# Fitting an antibody to a bacterial DUF2188 domain

An arginine, the first of two side by side in a loop, is the landmark of this site on a bacterial DUF2188 domain-containing protein. Our binder is an antibody Fv. All structures and outcomes here come from computation, and none has been measured in a laboratory.

Target sequence: MAKSGRTVSQRDDGTWANQKDGGRRATSLHKSQKQAADAARQNLKIEGGGELKIKNEDGKIRQKDTIAPAKDPFPPNG

Starting antibody: VH: EVQLVESGGGLVKPGGSLRLSCAASGFTFSKYLMSWVRQTPEKRLEWVATISSKGSNTYFPDSVQGRFTISRDNAKNSLYLQMNSLRAEDTAVYYCARLHNGFISDPMDSWGQGTTVTVSS VL: DIVMTQTPLSLSVTPGQPASISCKSSQSLENLQGHNLLNWYLQKPGQSPQLLIYLASTRFSGVPDRFSGSGSGTDFTLKISRVEAEDVGVYYCLQGRSDTDTFGGGTKVEIK

Structure prediction before any mutation:
């Protein structure tokens, strides 16, 4: 199963999007890059870990992080 | 003020191809995601394709995946839909629409007047 | 895909009277931030669709306050408090929750 990836980028209205790679829509929108990145990290931890890309206002990749999964992110449902 | 004008519709036989164009004006085209939506003769609305503002990401429903290609030329303020392997069920009025970037739901806040595609033997 | 079911299929309203349109989704349209990702559109005769309501209840710029949206989860309602002649047309809901947009089947509103 491929690991999740997410991108944090600024939309043209100035809001910051946390978006799953390959997905069409943002999972969440935030007032700051930091808030969006924090949300993306939490999503990735729950999703089993993966890659986070953070883009600057100009769209260039500023930062790439590998996010480890949470210790028990998805306990079995029976 | 925002204007979207579709063109390129017509009559085509099954298995044929058409290329639709949408000319945009009255806004900074390169800042907006764009979609194509079609309206069937039964008046159902169906989403067809979406393209990101820079053109790097494209999205399609399963019904047209692999047959349709969406593209844009931001220097010409133009949006395109290449439709291949057309089927009778692709018969519709095709609209281009601008997506509002400020909302997570991506509402289509401006629509063109539509261009008619008829796929018939 | 999320299936959107609109009722009624058509509605005939005396001018000045209220109208109510239902839209139900096969899955919740609520995201993790608590937003309900449902939009309403009106297609007037001979025109392309126009945006009325987004986020279930927020009126788009320039839309009269006689239009109101409500609901959450899977059940949504568009209300027109006093129908006017210019409100005639077909109303569509659209879910924006998933990566695949899906519309309701439409509700035709006519004046008696």

H: and L: mark the antibody's heavy and light chains, each numbered sequentially. Residues without a prefix belong to the target.

Initially, the landmark Arg24 lies against H:Trp47, H:Thr50 and H:Tyr59. L:Asp101 forms salt bridges with Arg24 and Arg25, and H:Asp106 with Arg11 and Arg25. Each candidate is compared with the reference, the best design so far.

## CDR-H3 and the CDR-L1 rim

Q: What happens with H:Asn101 to Thr, L:Leu32 to Ile, L:His35 to Tyr and L:Ser98 to Thr together?

A: The candidate ranks higher and becomes the reference. Both threonines keep their predecessors' backbone hydrogen bonds, H:Thr101 to Arg11 and L:Thr98 to Arg25, but the bond to Asp12 goes. L:Ile32 grazes Thr27 as well as Asn43, and L:Tyr35 makes no steady contact. H:Phe103 loses its bond to Arg11, and H:Ile104 leaves Ala26. These contacts do not explain the gain.

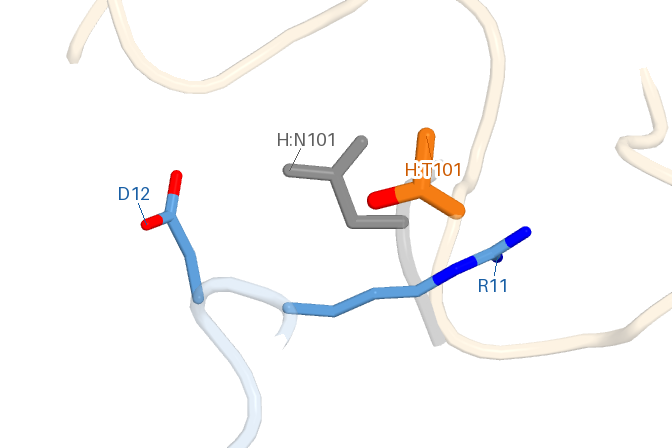
H:Asn101 to Thr near Arg11 and Asp12, with the old side chain gray, the new one orange and target residues blue. Each close-up shows one of several predicted models, with close polar atoms joined by dashes; the discussion ignores those that don't recur across predictions.

Q: How does L:Gln33 to Met fare in CDR-L1?

A: Predicted binding is stronger, and methionine is carried forward. Glutamine lay against Ser28 and hydrogen-bonded to the Leu29 backbone; methionine rests on Thr27 and Ser28. L:Asn31 gains a bond to the Thr27 backbone and L:Ile32 settles against Asn43 and Ile46, although L:Asp99 loses a bond to the Arg25 backbone. A flexible nonpolar chain may seat the whole loop better.

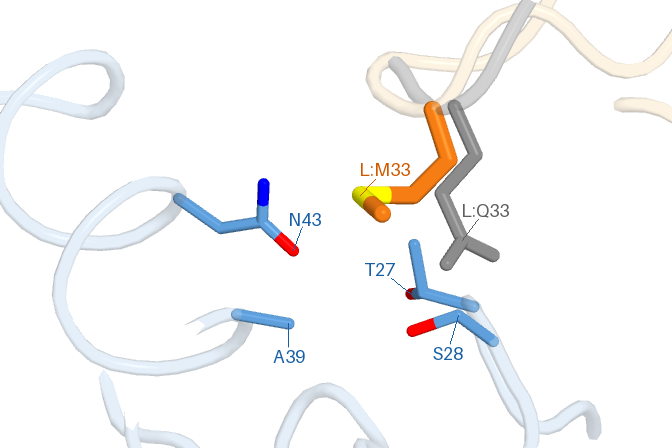
L:Gln33 to Met near Thr27, Ser28, Ala39 and Asn43, with the old binder laid onto the new pose.

Q: What about H:Gly102 to Ser with H:Ile104 to Val, both in CDR-H3?

A: This pair comes out ahead in the prediction and joins the reference. Glycine only brushed Arg11 and Leu29, whereas serine hydrogen-bonds to Asp13. The shorter valine gives up Thr27 but still covers Ala26, Ser28 and Leu29. Either substitution could be responsible.

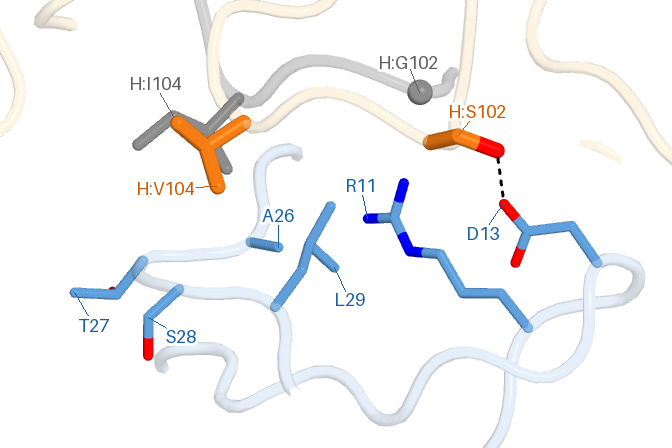
H:Ile104 to Val and H:Gly102 to Ser near Arg11, Asp13 and Ala26 through Leu29.

Q: What follows from L:Met33 to Glu with L:Gly96 to Ala?

A: The ranking is about level, so the reference stays. Glutamate keeps Thr27 and Ser28, trading contact with Ala39 for a hydrogen bond to Asn43. In CDR-L3, alanine preserves glycine's backbone bond to Arg25, suggesting room for a methyl group.

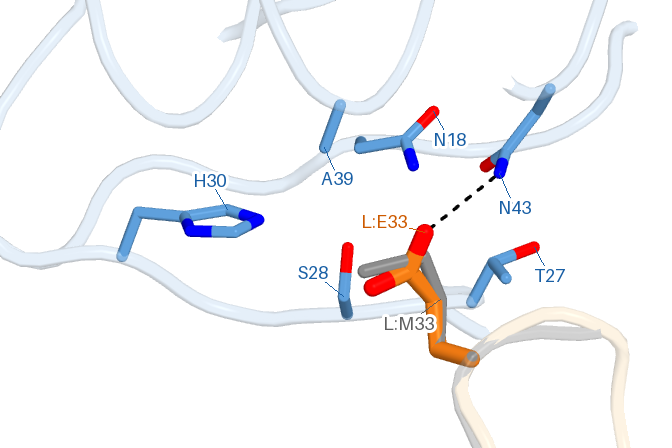
L:Met33 to Glu near Thr27, Ser28, Ala39 and Asn43.

## The arginine loop and adjoining strand

Q: How does the antibody respond to H:Tyr59 to Ile with L:Asn31 to Gly?

A: It falls far behind in the prediction, and no reliable pose emerges. In the reference, the CDR-H2 tyrosine lies against Arg24 and the asparagine bonds to the Thr27 backbone. Isoleucine has no ring and glycine no side chain, so either loss could matter.

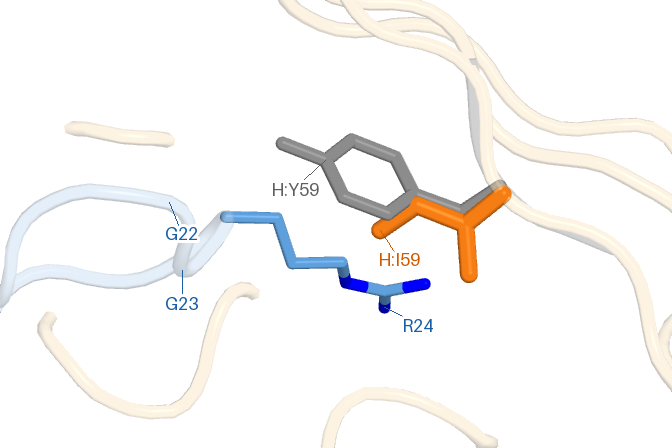
H:Tyr59 to Ile near Gly22, Gly23 and Arg24, with the candidate laid onto the earlier pose.

Q: And L:Gly96 to Tyr alone?

A: The predicted effect is strongly negative. Tyrosine presses against Arg25, but the backbone bond to that arginine disappears. So do the H:Asp106 salt bridge to Arg25 and the L:Asp99 bond to the Arg24 backbone. The bulky ring probably disrupts this polar network.

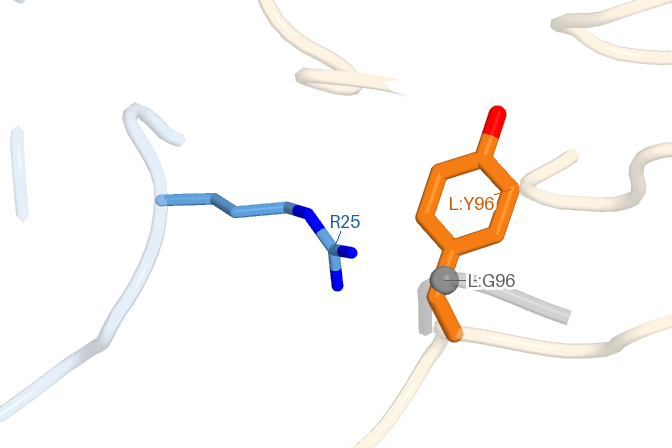
L:Gly96 to Tyr beside Arg25.

Q: What does L:Asp99 to Tyr do nearby?

A: The candidate ranks much lower, with no trustworthy placement. Aspartate fits against Gly23 and Arg24, bonding to Arg24 through its own backbone and to that residue's backbone. A large aromatic group probably cannot reproduce this close fit.

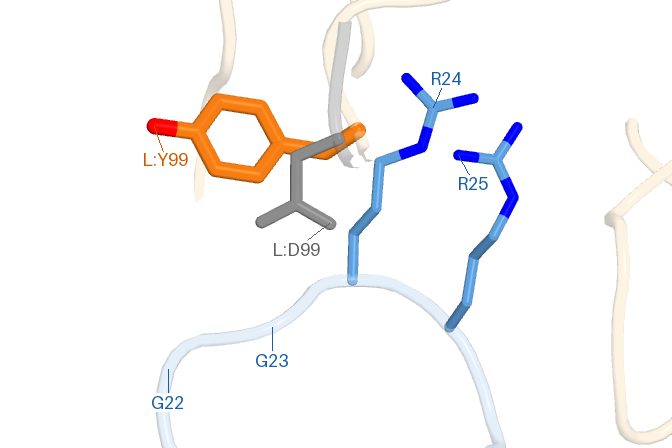
L:Asp99 to Tyr near Gly22 through Arg25, with the candidate laid onto the earlier pose.

Q: Where does H:Val104 to Ser with L:Gly96 to Asn lead?

A: Predicted binding is far weaker, and the pose is uncertain. Valine supplied nonpolar cover for Ala26, Ser28 and Leu29, which a small polar serine is unlikely to match. Asparagine might also disturb the backbone bond that glycine made to Arg25; the two effects cannot be separated.

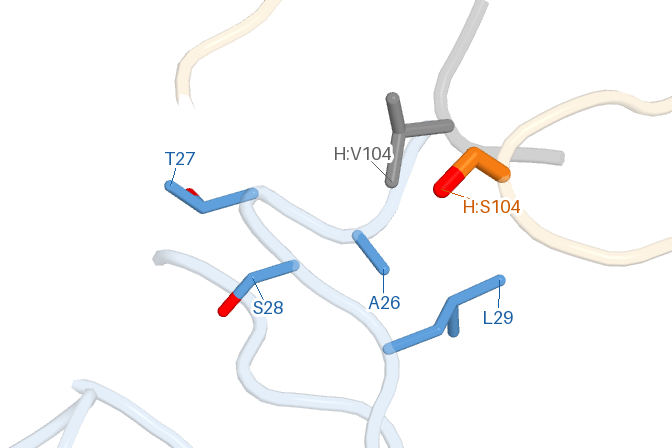
H:Val104 to Ser near Ala26, Thr27, Ser28 and Leu29.

## CDR-H3 and its surroundings

Q: What comes of H:Phe103 to Arg?

A: The prediction hardly moves, and phenylalanine remains. It only skims Leu29, and arginine only skims Leu29 and Arg11. Such different side chains are probably interchangeable because the position is peripheral.

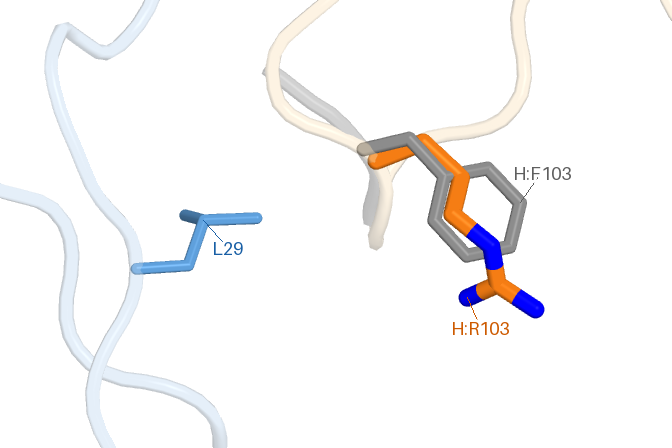
H:Phe103 to Arg beside Leu29.

Q: Suppose we combine H:Ser102 to Glu with L:Gly96 to Glu?

A: The candidate ranks about the same and is not adopted. H:Glu102 loses serine's bond to Asp13, merely brushing Arg11 and Leu29, and H:Lys31 leaves Asp12. L:Glu96 keeps the backbone bond to Arg25 and adds packing and a salt bridge there. Gains and losses may cancel, but this position can evidently hold a long, flexible acid.

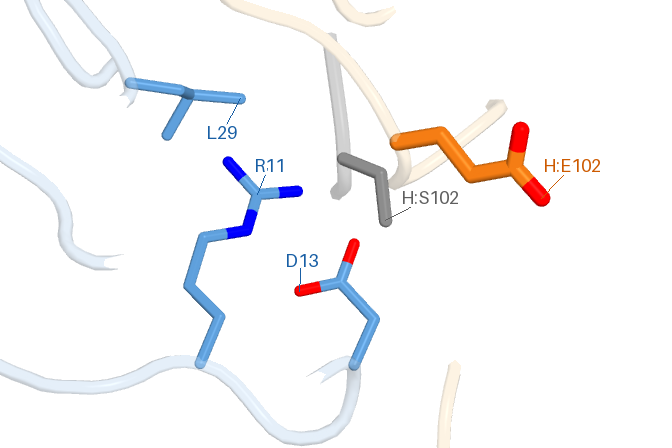
H:Ser102 to Glu near Arg11, Asp13 and Leu29.

Q: What about H:Thr50 to Ser, H:Tyr59 to Gln, L:Ile32 to Thr and L:Gly96 to Gln?

A: This set is predicted to bind much worse, without a dependable pose. H:Thr50 hydrogen-bonded to Arg24 and flanked it alongside H:Tyr59, L:Ile32 covered Asn43, Ile46 and Glu47, and L:Gly96 bonded to Arg25. Removing nonpolar surface at several places may be the cost, though no single substitution can be blamed.

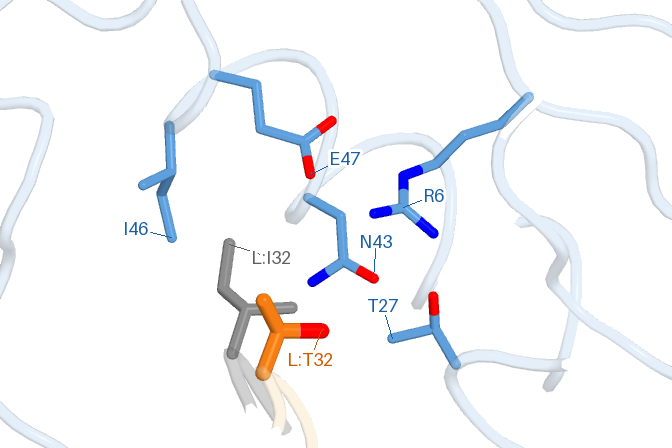
L:Ile32 to Thr near Arg6, Thr27, Asn43, Ile46 and Glu47, with the candidate laid onto the earlier pose.

Q: How do H:Thr50 to Ala, H:Thr101 to Ser, H:Ser102 to Ala and H:Asp106 to Lys fare together?

A: They rank far lower, and the complex cannot be modelled with confidence. The alanines remove hydroxyls that bonded to Arg24 and Asp13, while H:Thr101 held Arg11 through its backbone. Lysine puts a positive charge where aspartate paired with Arg25. Repulsion is plausible, but untested in isolation.

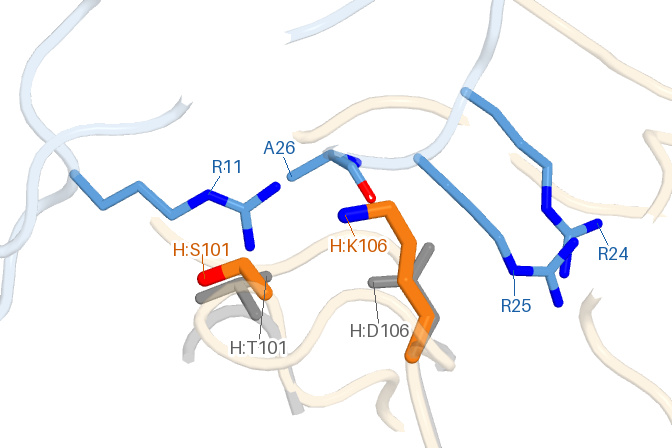
H:Asp106 to Lys and H:Thr101 to Ser near Arg11, Arg24, Arg25 and Ala26, with the candidate laid onto the earlier pose.

## From the arginine pair to the helix

Q: What results from H:Tyr59 to Val with L:Tyr35 to Ile?

A: The candidate comes out far behind in the prediction. The tyrosines rested on Arg24 and Ser28 respectively; valine scarcely reaches Arg24, and isoleucine only grazes Thr27. Shorter branched side chains seem unable to span these gaps.

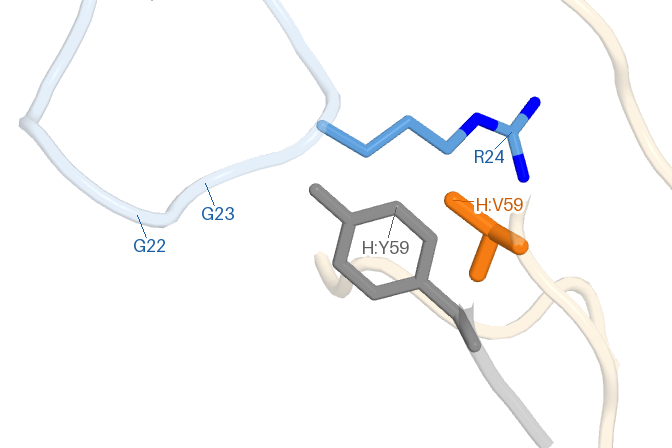
H:Tyr59 to Val near Gly22, Gly23 and Arg24.

Q: What happens with H:Asp106 to Glu and L:Asp99 to Asn?

A: The predicted effect is positive, making this the new reference. Aspartate at H:106 paired with Arg25, while the longer glutamate bridges to both Arg24 and Arg25. L:Asn99 retains its predecessor's contacts and adds a bond to the Gly22 backbone, plausibly because an amide can donate hydrogen bonds. H:Ser105 also gains a backbone bond to Arg25. The credit belongs to the pair.

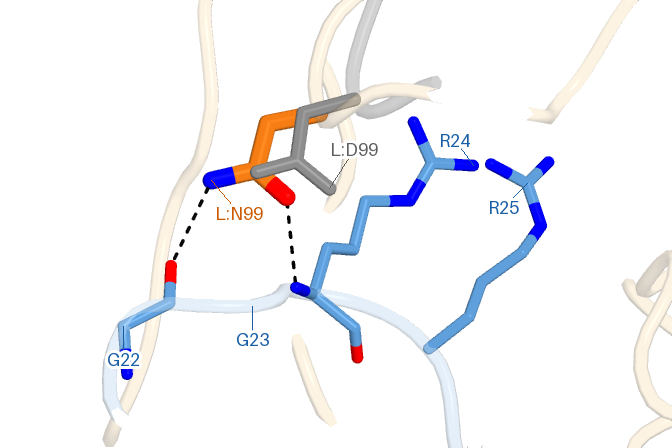
L:Asp99 to Asn near Gly22, Gly23, Arg24 and Arg25.

Q: And L:Ile32 to Leu with L:Met33 to Gln, restoring both starting residues?

A: Predicted binding is weaker, so the reference stands. Leucine keeps Asn43 and Glu47 but loses Ile46. Glutamine keeps Thr27 and Ser28, adding packing and a hydrogen bond with Asn43. That polar contact apparently fails to offset the lost nonpolar one.

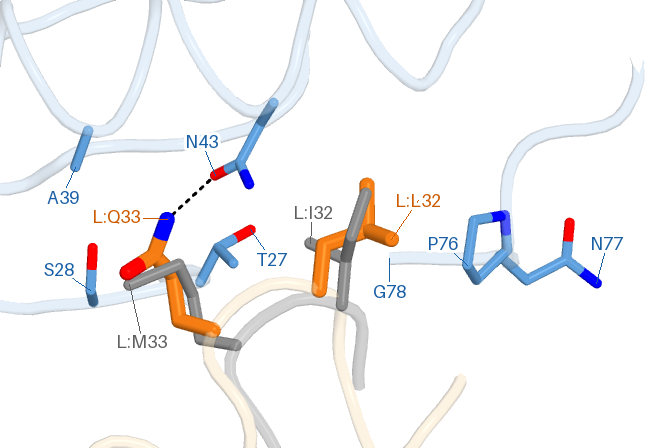
L:Ile32 to Leu and L:Met33 to Gln near Thr27, Ser28, Ala39 and Asn43.

## The whole interface

The best design ranks far above the start and has a confidently predicted interface. It carries H:Thr101, H:Ser102, H:Val104, H:Glu106, L:Ile32, L:Met33, L:Tyr35, L:Thr98 and L:Asn99.

Final antibody: VH: EVQLVESGGGLVKPGGSLRLSCAASGFTFSKYLMSWVRQTPEKRLEWVATISSKGSNTYFPDSVQGRFTISRDNAKNSLYLQMNSLRAEDTAVYYCARLHTSFVSEPMDSWGQGTTVTVSS VL: DIVMTQTPLSLSVTPGQPASISCKSSQSLENIMGYNLLNWYLQKPGQSPQLLIYLASTRFSGVPDRFSGSGSGTDFTLKISRVEAEDVGVYYCLQGRTNTDTFGGGTKVEIK

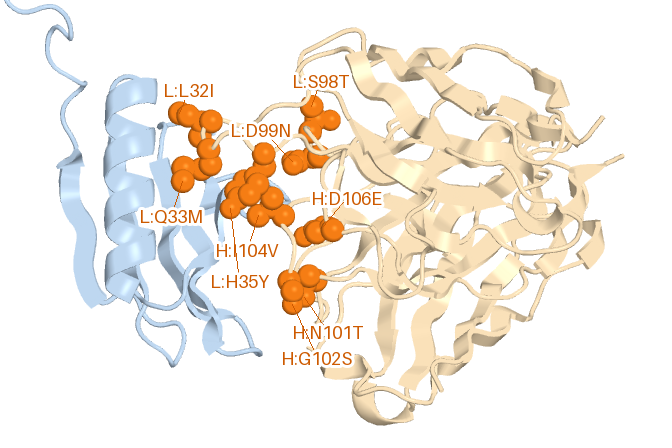
The final complex, with the target pale blue, the binder pale orange and side chains that differ from the start as orange spheres.

The predictions favor acids at H:106 and L:101 facing Arg24 and Arg25, with H:Thr50 and the H:Tyr59 ring flanking Arg24. A compact polar residue at L:99 suits the target's loop backbone. Backbone bonds from L:Gly96 and H:Ser105 hold Arg25, another from H:Thr101 holds Arg11, and H:Lys54 pairs with Asp12.

Along the strand, they favor nonpolar cover from H:Val104 and L:Met33, with L:Tyr35 on Ser28 and L:Asn31 bonding to the Thr27 backbone. L:Ile32 extends that cover to Ile46 on the helix, while H:103 appears tolerant.

The clearest predicted liabilities are tyrosines at L:96 and L:99. On the less certain evidence of combined substitutions, also avoid removing the H:Tyr59 ring, making H:104 small and polar, or placing a positive charge at H:106.